The target is the putative tail fiber protein gp53-like C-terminal domain-containing protein from Bacteroides.

Target sequence: MIQWGKKAGGSSYQGTITLPLSFYDDYYSLACSAIKGNTIDLSSWVVNYLKKTKSSFNYICTYAAEGNGQSSSEFHWIAIGRWK

Starting minibinder sequence: SLRNRRRARLLIRIVRRKLKESGFSKKKREIGMEAFENFLRVLEERNMLTKSEKDVREVAKGKVTFYPKKDVFILQ

The predicted pose of the binder on its target:
């Protein structure tokens, strides 16, 4: 099973994505990728997951700039694993 | 790396066809494909694309569903 989507930008740099369908267990592959609107900006947006379950994952959005920063930027995500 | 890029291109073609066959609007197909293509590029760049040709053919047999409340595409 493959699930994928776009998380809209918001006011919080972290949160939870609840999957519409659960995987068999928490042993699914998950990748997140920040969507930059301006490619000439030297800042770097990074989206990682902190914890995942068979039915959800927690994400955190950060950027590297002067002093570690927080970002509420939109991002793409994909999850690949067993559903049965 | 060249093998992984060929697998990525094959997956993109299959999923694009599946979105079209599912009757999604052009706008919705573009949204779903943008996310999917971006991820295959990221996975390929990180050497995380582990799908074999057999696994790609298994994906070709699935149906694509859209969950509007969560903005999520599912292929199963």
């Amino acid at each position: 099973m493959i699930q994928w989507g776009k998380k809209a930008g918001g006011s919080s740099y972290q949160g939870t994505i609840t999957l519409p369908l659960s995987f068999y267990d928490d042993y699914y592959s998950l990748a997140c990728s920040a969507i930059k609107g301006n490619t000439i900006d030297l800042s770097s947006w990074v989206v990682n997951y902190l914890k995942k379950t068979k039915s959800s994952f927690n994400y955190i959005c950060t950027y590297a700039a002067e002093g570690n920063g927080q970002s509420s930027s939109e991002f793409h995500w994909i999850a690949i694993g067993r559903w049965k | 790396s060249l093998r992984n890029r060929r697998r990525a291109r094959l997956l993109i073609r299959i999923v694009r066809r599946k979105l079209k066959e599912s009757g999604f609007s052009k706008k919705k197909r573009e949204i779903g494909m943008e996310a999917f293509e971006n991820f295959l590029r990221v996975l390929e760049e990180r050497n995380m694309l582990t799908k074999s040709e057999k696994d790609v053919r298994e994906v070709a047999k699935g149906k694509v569903t859209f969950y509007p409340k969560k903005d999520v595409f599912i292929l199963q």

All structures and binding outcomes are computed predictions, and none has been measured.

## Design 1: A35T

The binder bearing A35T is predicted to fall far short of its parent, the starting design. A35, in the binder's second helix, rests against target H76, whereas the threonine variant cannot be placed reliably on the target. A branched side chain may be too bulky here. The edit is dropped.

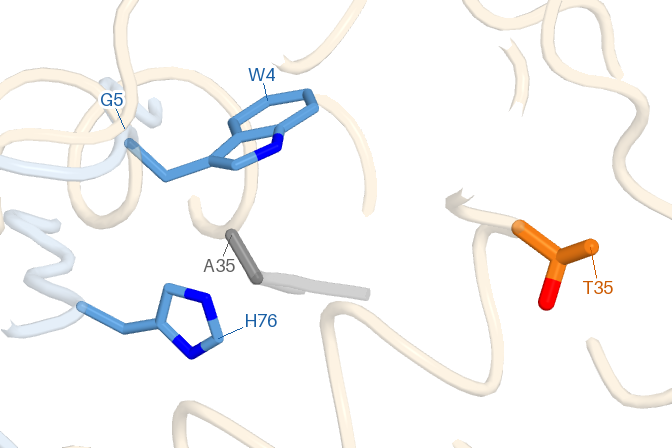
A35T overlaid on the parent's pose near target W4, G5 and H76, with the old side chain gray, the new one orange and target residues blue. In every panel, a dashed line is a polar contact in that particular model; the text counts only contacts that most of the models share.

## Design 2: I74M

This design carries I74M, which underperforms the parent in predicted binding. I74, on the binder's second strand, contacts target M1, Q3, P20 and L21. With methionine the binding mode becomes uncertain, possibly because a longer, flexible side chain fits this patch poorly. The parent stands.

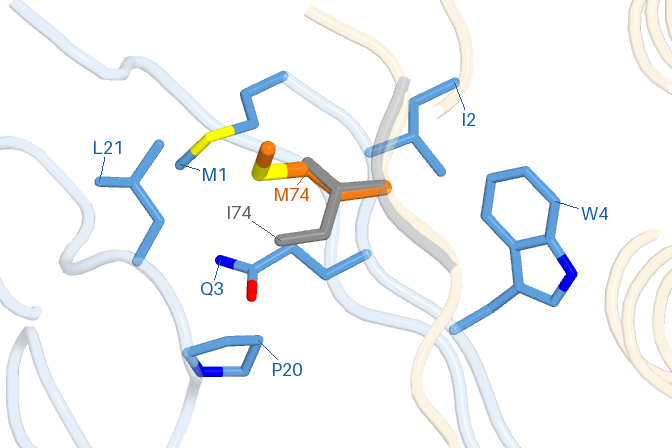
I74M beside target M1, Q3, P20 and L21.

## Design 3: V72K

Once V72K is made, the binder is expected to grip the target more loosely than the parent does. V72, also on the second strand, lies against target P20 and W77. Lysine yields no dependable model of the complex, and its charge probably suits these largely nonpolar rings poorly. Valine stays.

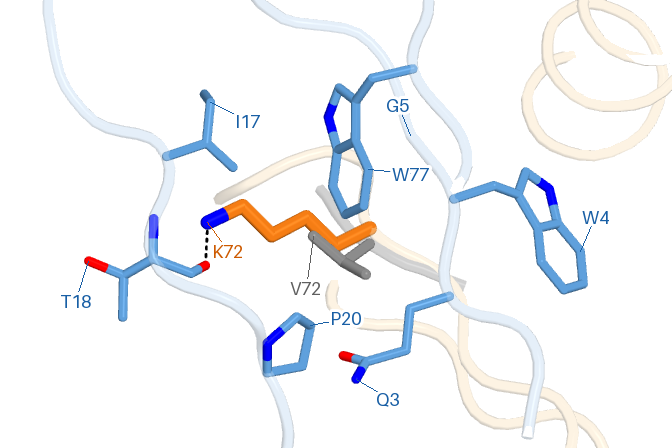
V72K among target residues including T18, P20 and W77.

## Design 4: I74V

With I74V, the design is predicted to bind more strongly than the parent. Valine keeps the contacts with target M1 and Q3 but gives up P20 and L21, while binder Y67 now reaches target L21. Removing one carbon may ease the fit while preserving the beta-branching that favors a strand. This design becomes the parent.

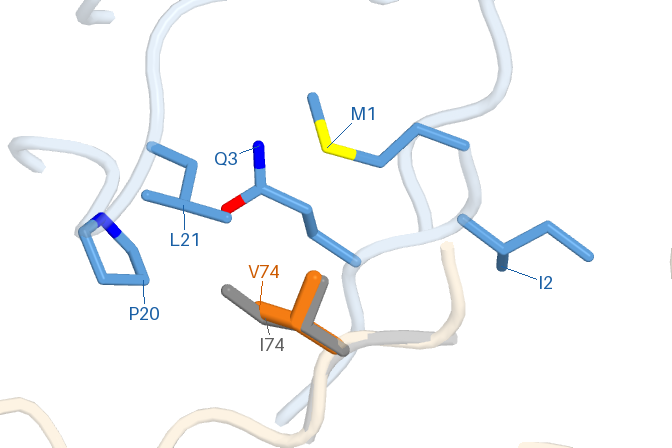
I74V with target M1, I2, Q3, P20 and L21.

## Design 5: K70F

The binder bearing K70F performs like the parent in the predictions. K70, in a binder loop, hydrogen-bonds to the backbone of target T18 and lies along T18, L19 and P20. Phenylalanine loses the bond but covers the same residues, so nonpolar contact may compensate. The edit is not kept.

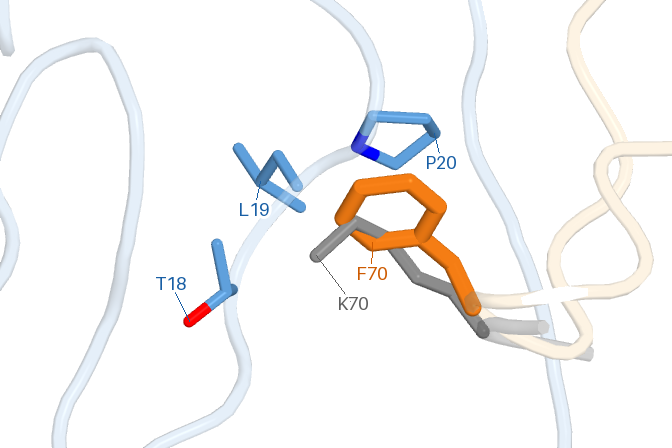
K70F next to target T18, L19 and P20.

## Design 6: K70L

Here the binder carries K70L, which roughly matches the parent in computed binding. Leucine loses the hydrogen bond and touches only target P20, while binder V59 gains contact with target I2. Together with K70F, this suggests that the lysine's bond is dispensable. The parent is unchanged.

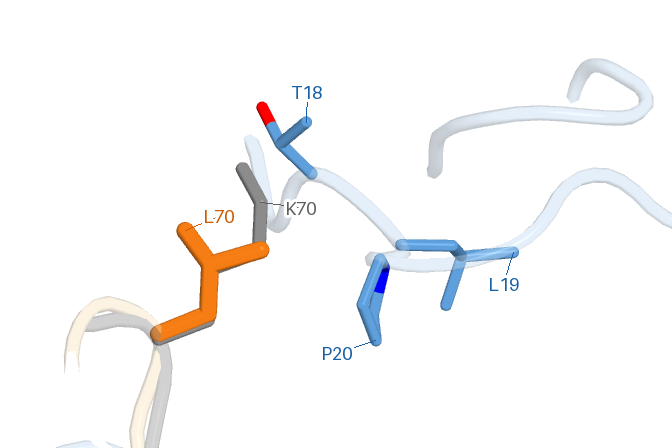
K70L next to target T18, L19 and P20.

## Design 7: F73S

After F73S, the binder is expected to hold the target far more loosely than the parent does. F73, on the second strand, both packs against target W4 and pairs with it through a backbone hydrogen bond. Serine could in principle keep that bond, yet the variant has no well-defined placement, which suggests that the large nonpolar ring supports the pairing. Phenylalanine is retained.

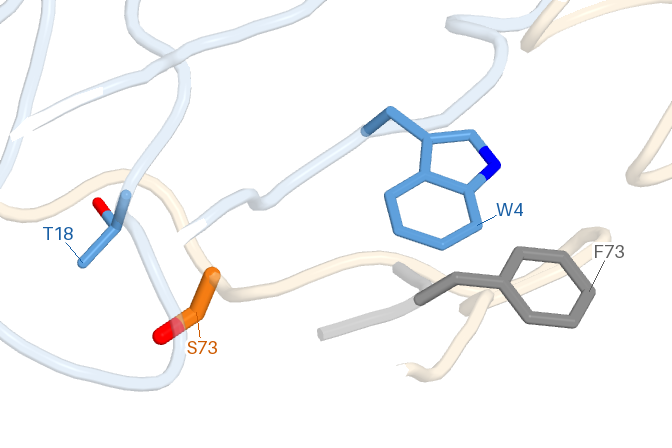
F73S overlaid on the parent's pose, with target W4 and T18.

## Design 8: V74T

The V74T design is predicted to bind about as strongly as the parent. Threonine keeps target Q3 and trades M1 for L21, and binder V64 loses contact with target W4. Since threonine resembles valine in shape, a short branched side chain seems to matter more here than strict hydrophobicity. V74 is carried forward.

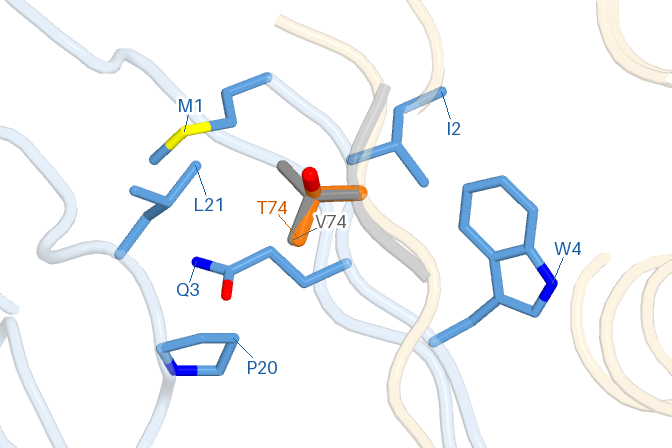
V74T near target M1, Q3, P20 and L21.

## Design 9: Y67F

The binder bearing Y67F is computed to perform on a par with the parent. At this position on the binder's first strand, either ring contacts target P20 and L21, so the tyrosine hydroxyl appears to add little. Tyrosine stays.

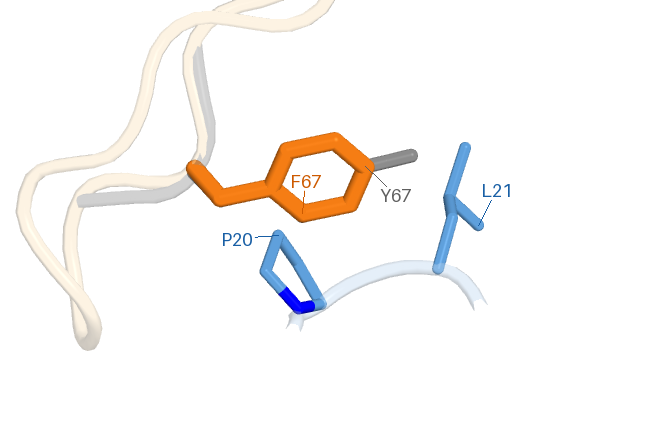
Y67F beside target P20 and L21.

## Design 10: E34N

This design carries E34N, which is about level with the parent in modelled binding. E34, in the second helix, leans on target H76, which the shorter asparagine only grazes. Binder L43 gains contacts with target A31 and I78, while binder V64 loses target W4. These shifts may offset one another, and the edit is not adopted.

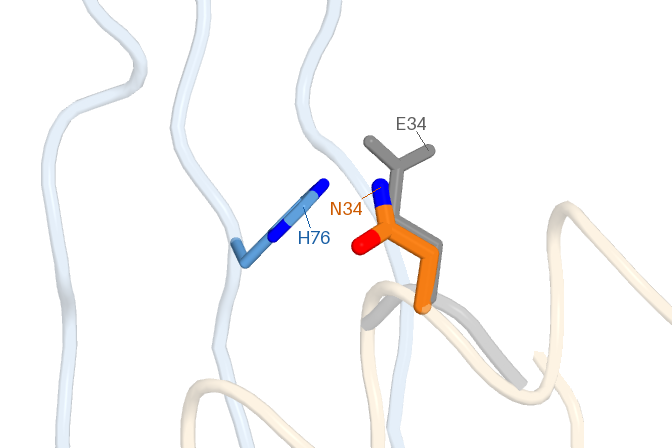
E34N beside target H76.

## Design 11: A35S

Once A35S is made, the binder is expected to grip about as tightly as the parent does. Serine still sits against target H76 and adds a hydrogen bond to it, with no evident benefit. Because a hydroxyl is tolerated, the large predicted loss with threonine probably reflects its extra methyl group. Alanine remains.

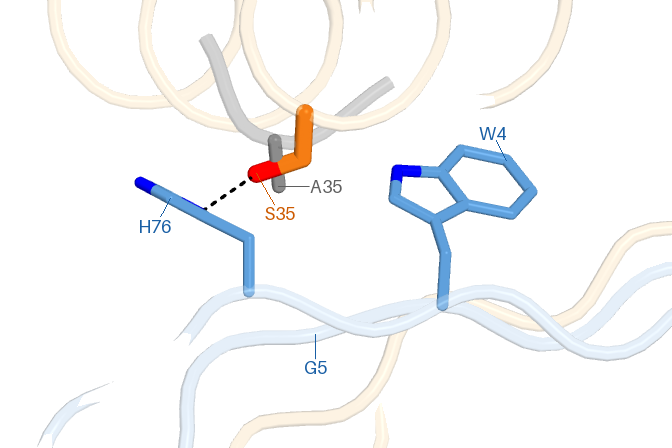
A35S near target W4, G5 and H76.

## Design 12: V15D

With V15D, predicted binding is far weaker than the parent's. V15, in the binder's first helix, contacts target W4, and the aspartate variant gives no trustworthy complex. Burying a charge beside the tryptophan ring is likely costly and could also disturb the binder's fold. The edit is discarded.

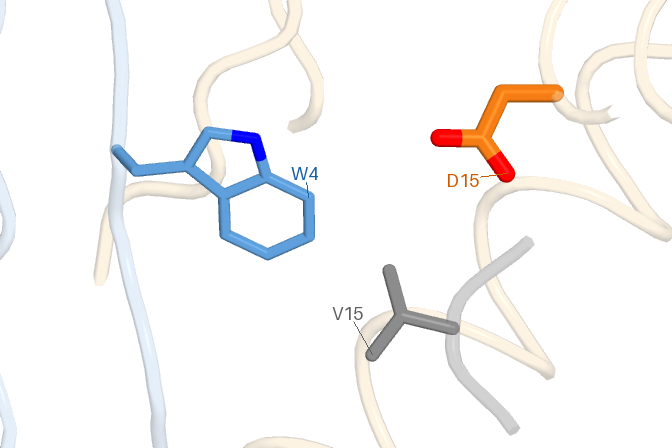
V15D overlaid on the parent's pose, with target W4.

## Design 13: G32L

The binder bearing G32L is predicted to underperform the parent. The backbone of G32, in the second helix, hydrogen-bonds to target W4, whereas leucine hardly meets that residue. Binder E34, V64 and Y67 also lose their respective contacts with target H76, W4 and L21. The added bulk plausibly prevents the helix from approaching closely, and glycine is kept.

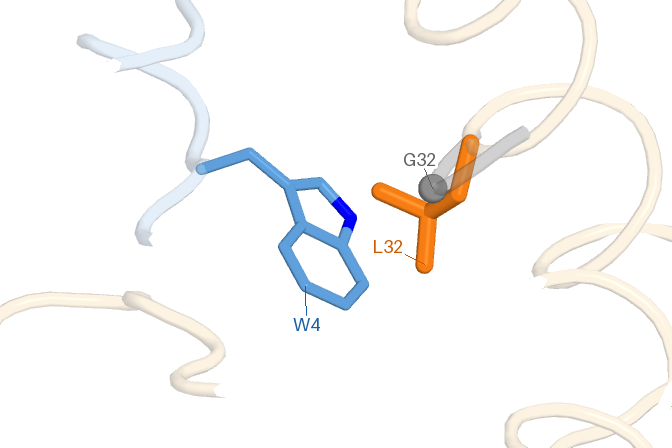
G32L near target W4, with the parent overlaid on the new pose.

## Design 14: F36M

Here the binder carries F36M, which far outperforms the parent in predicted binding. F36, in the second helix, contacts target I2, W4 and I78, and methionine keeps W4 and I78. Binder L11 now meets target I2, and binder M48 reaches target S29 and L30. A flexible nonpolar chain may let the surrounding surfaces settle together better than a rigid ring does. This design, which includes I74V, becomes the parent.

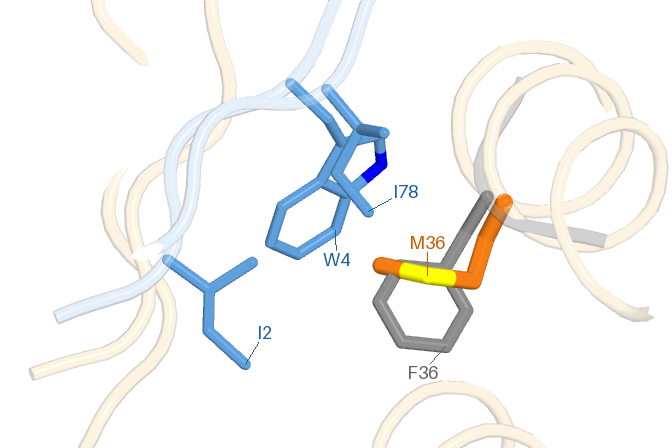
F36M with target I2, W4 and I78.

## Design 15: F39A

After F39A, the binder is expected to hold the target more tightly than the parent does. F39, in the second helix, spans target A31, C32, S33, H76, W77 and I78, while alanine keeps only H76, W77 and I78. Binder A35, L40 and V42 gain contacts with target G5, I78 and A31, respectively, although binder M48 stops packing against target S29, L30 and A31. Removing the ring may seat the helix more evenly on the target's strands. This design becomes the parent.

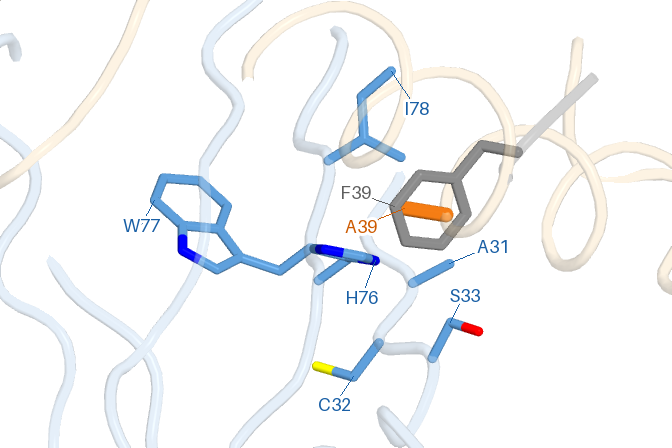
F39A with target A31, C32, S33, H76, W77 and I78.

## Design 16: Y67H

The Y67H design is predicted to bind about as strongly as the parent. Tyrosine and histidine each rest on target P20, suggesting, as Y67F does, that various flat rings serve here. The edit is not kept.

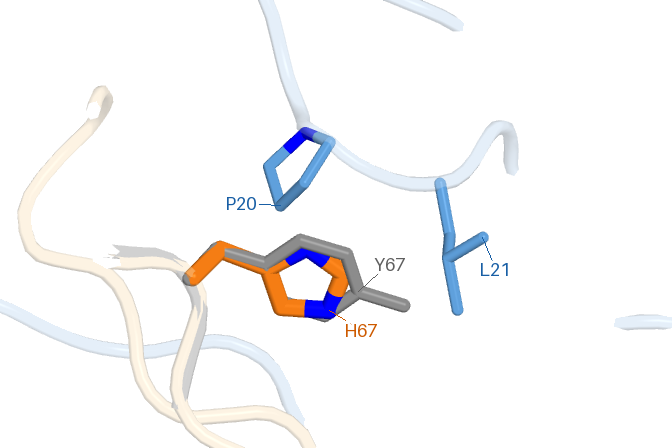
Y67H beside target P20 and L21.

## Overall comparison

The best design combines I74V, F36M and F39A. It is predicted to bind far better than the starting design, and its interface is modelled with confidence.

Final sequence: SLRNRRRARLLIRIVRRKLKESGFSKKKREIGMEAMENALRVLEERNMLTKSEKDVREVAKGKVTFYPKKDVFVLQ

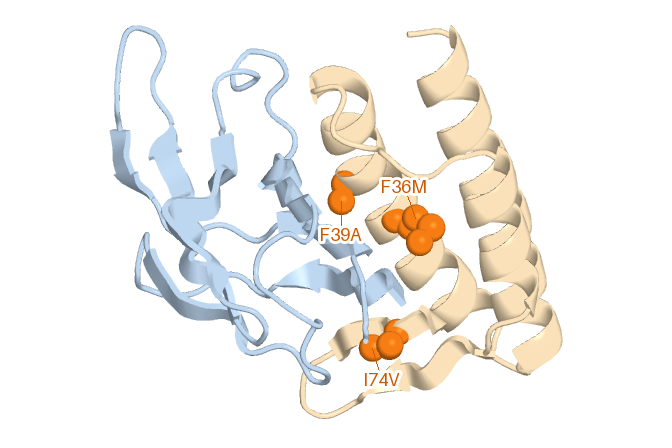
The whole final complex, with the target pale blue, the binder pale orange and the side chains changed by F36M, F39A and I74V as orange spheres.

The predictions favor a binder that pairs a strand with the target's N-terminal strand and lays a helix across the neighboring strand surface. The backbones of binder F73 and L75 bond to target W4 and I2, respectively, and binder V15, G32, M36 and F73 gather around target W4. This region appears to want a nonpolar residue at binder position 15, glycine at 32, flexible methionine at 36 and a large ring at 73.

Near target H76, the predictions favor small binder side chains: alanine or serine at 35 and alanine at 39. On the binder's second strand they favor nonpolar valine at 72 and short, branched valine or threonine at 74. Binder positions 34, 67 and 70 tolerate the replacements tried. The changes to avoid are a charge at 15 or 72, bulk at 32, branching at 35, a longer side chain at 74 and a small polar residue at 73.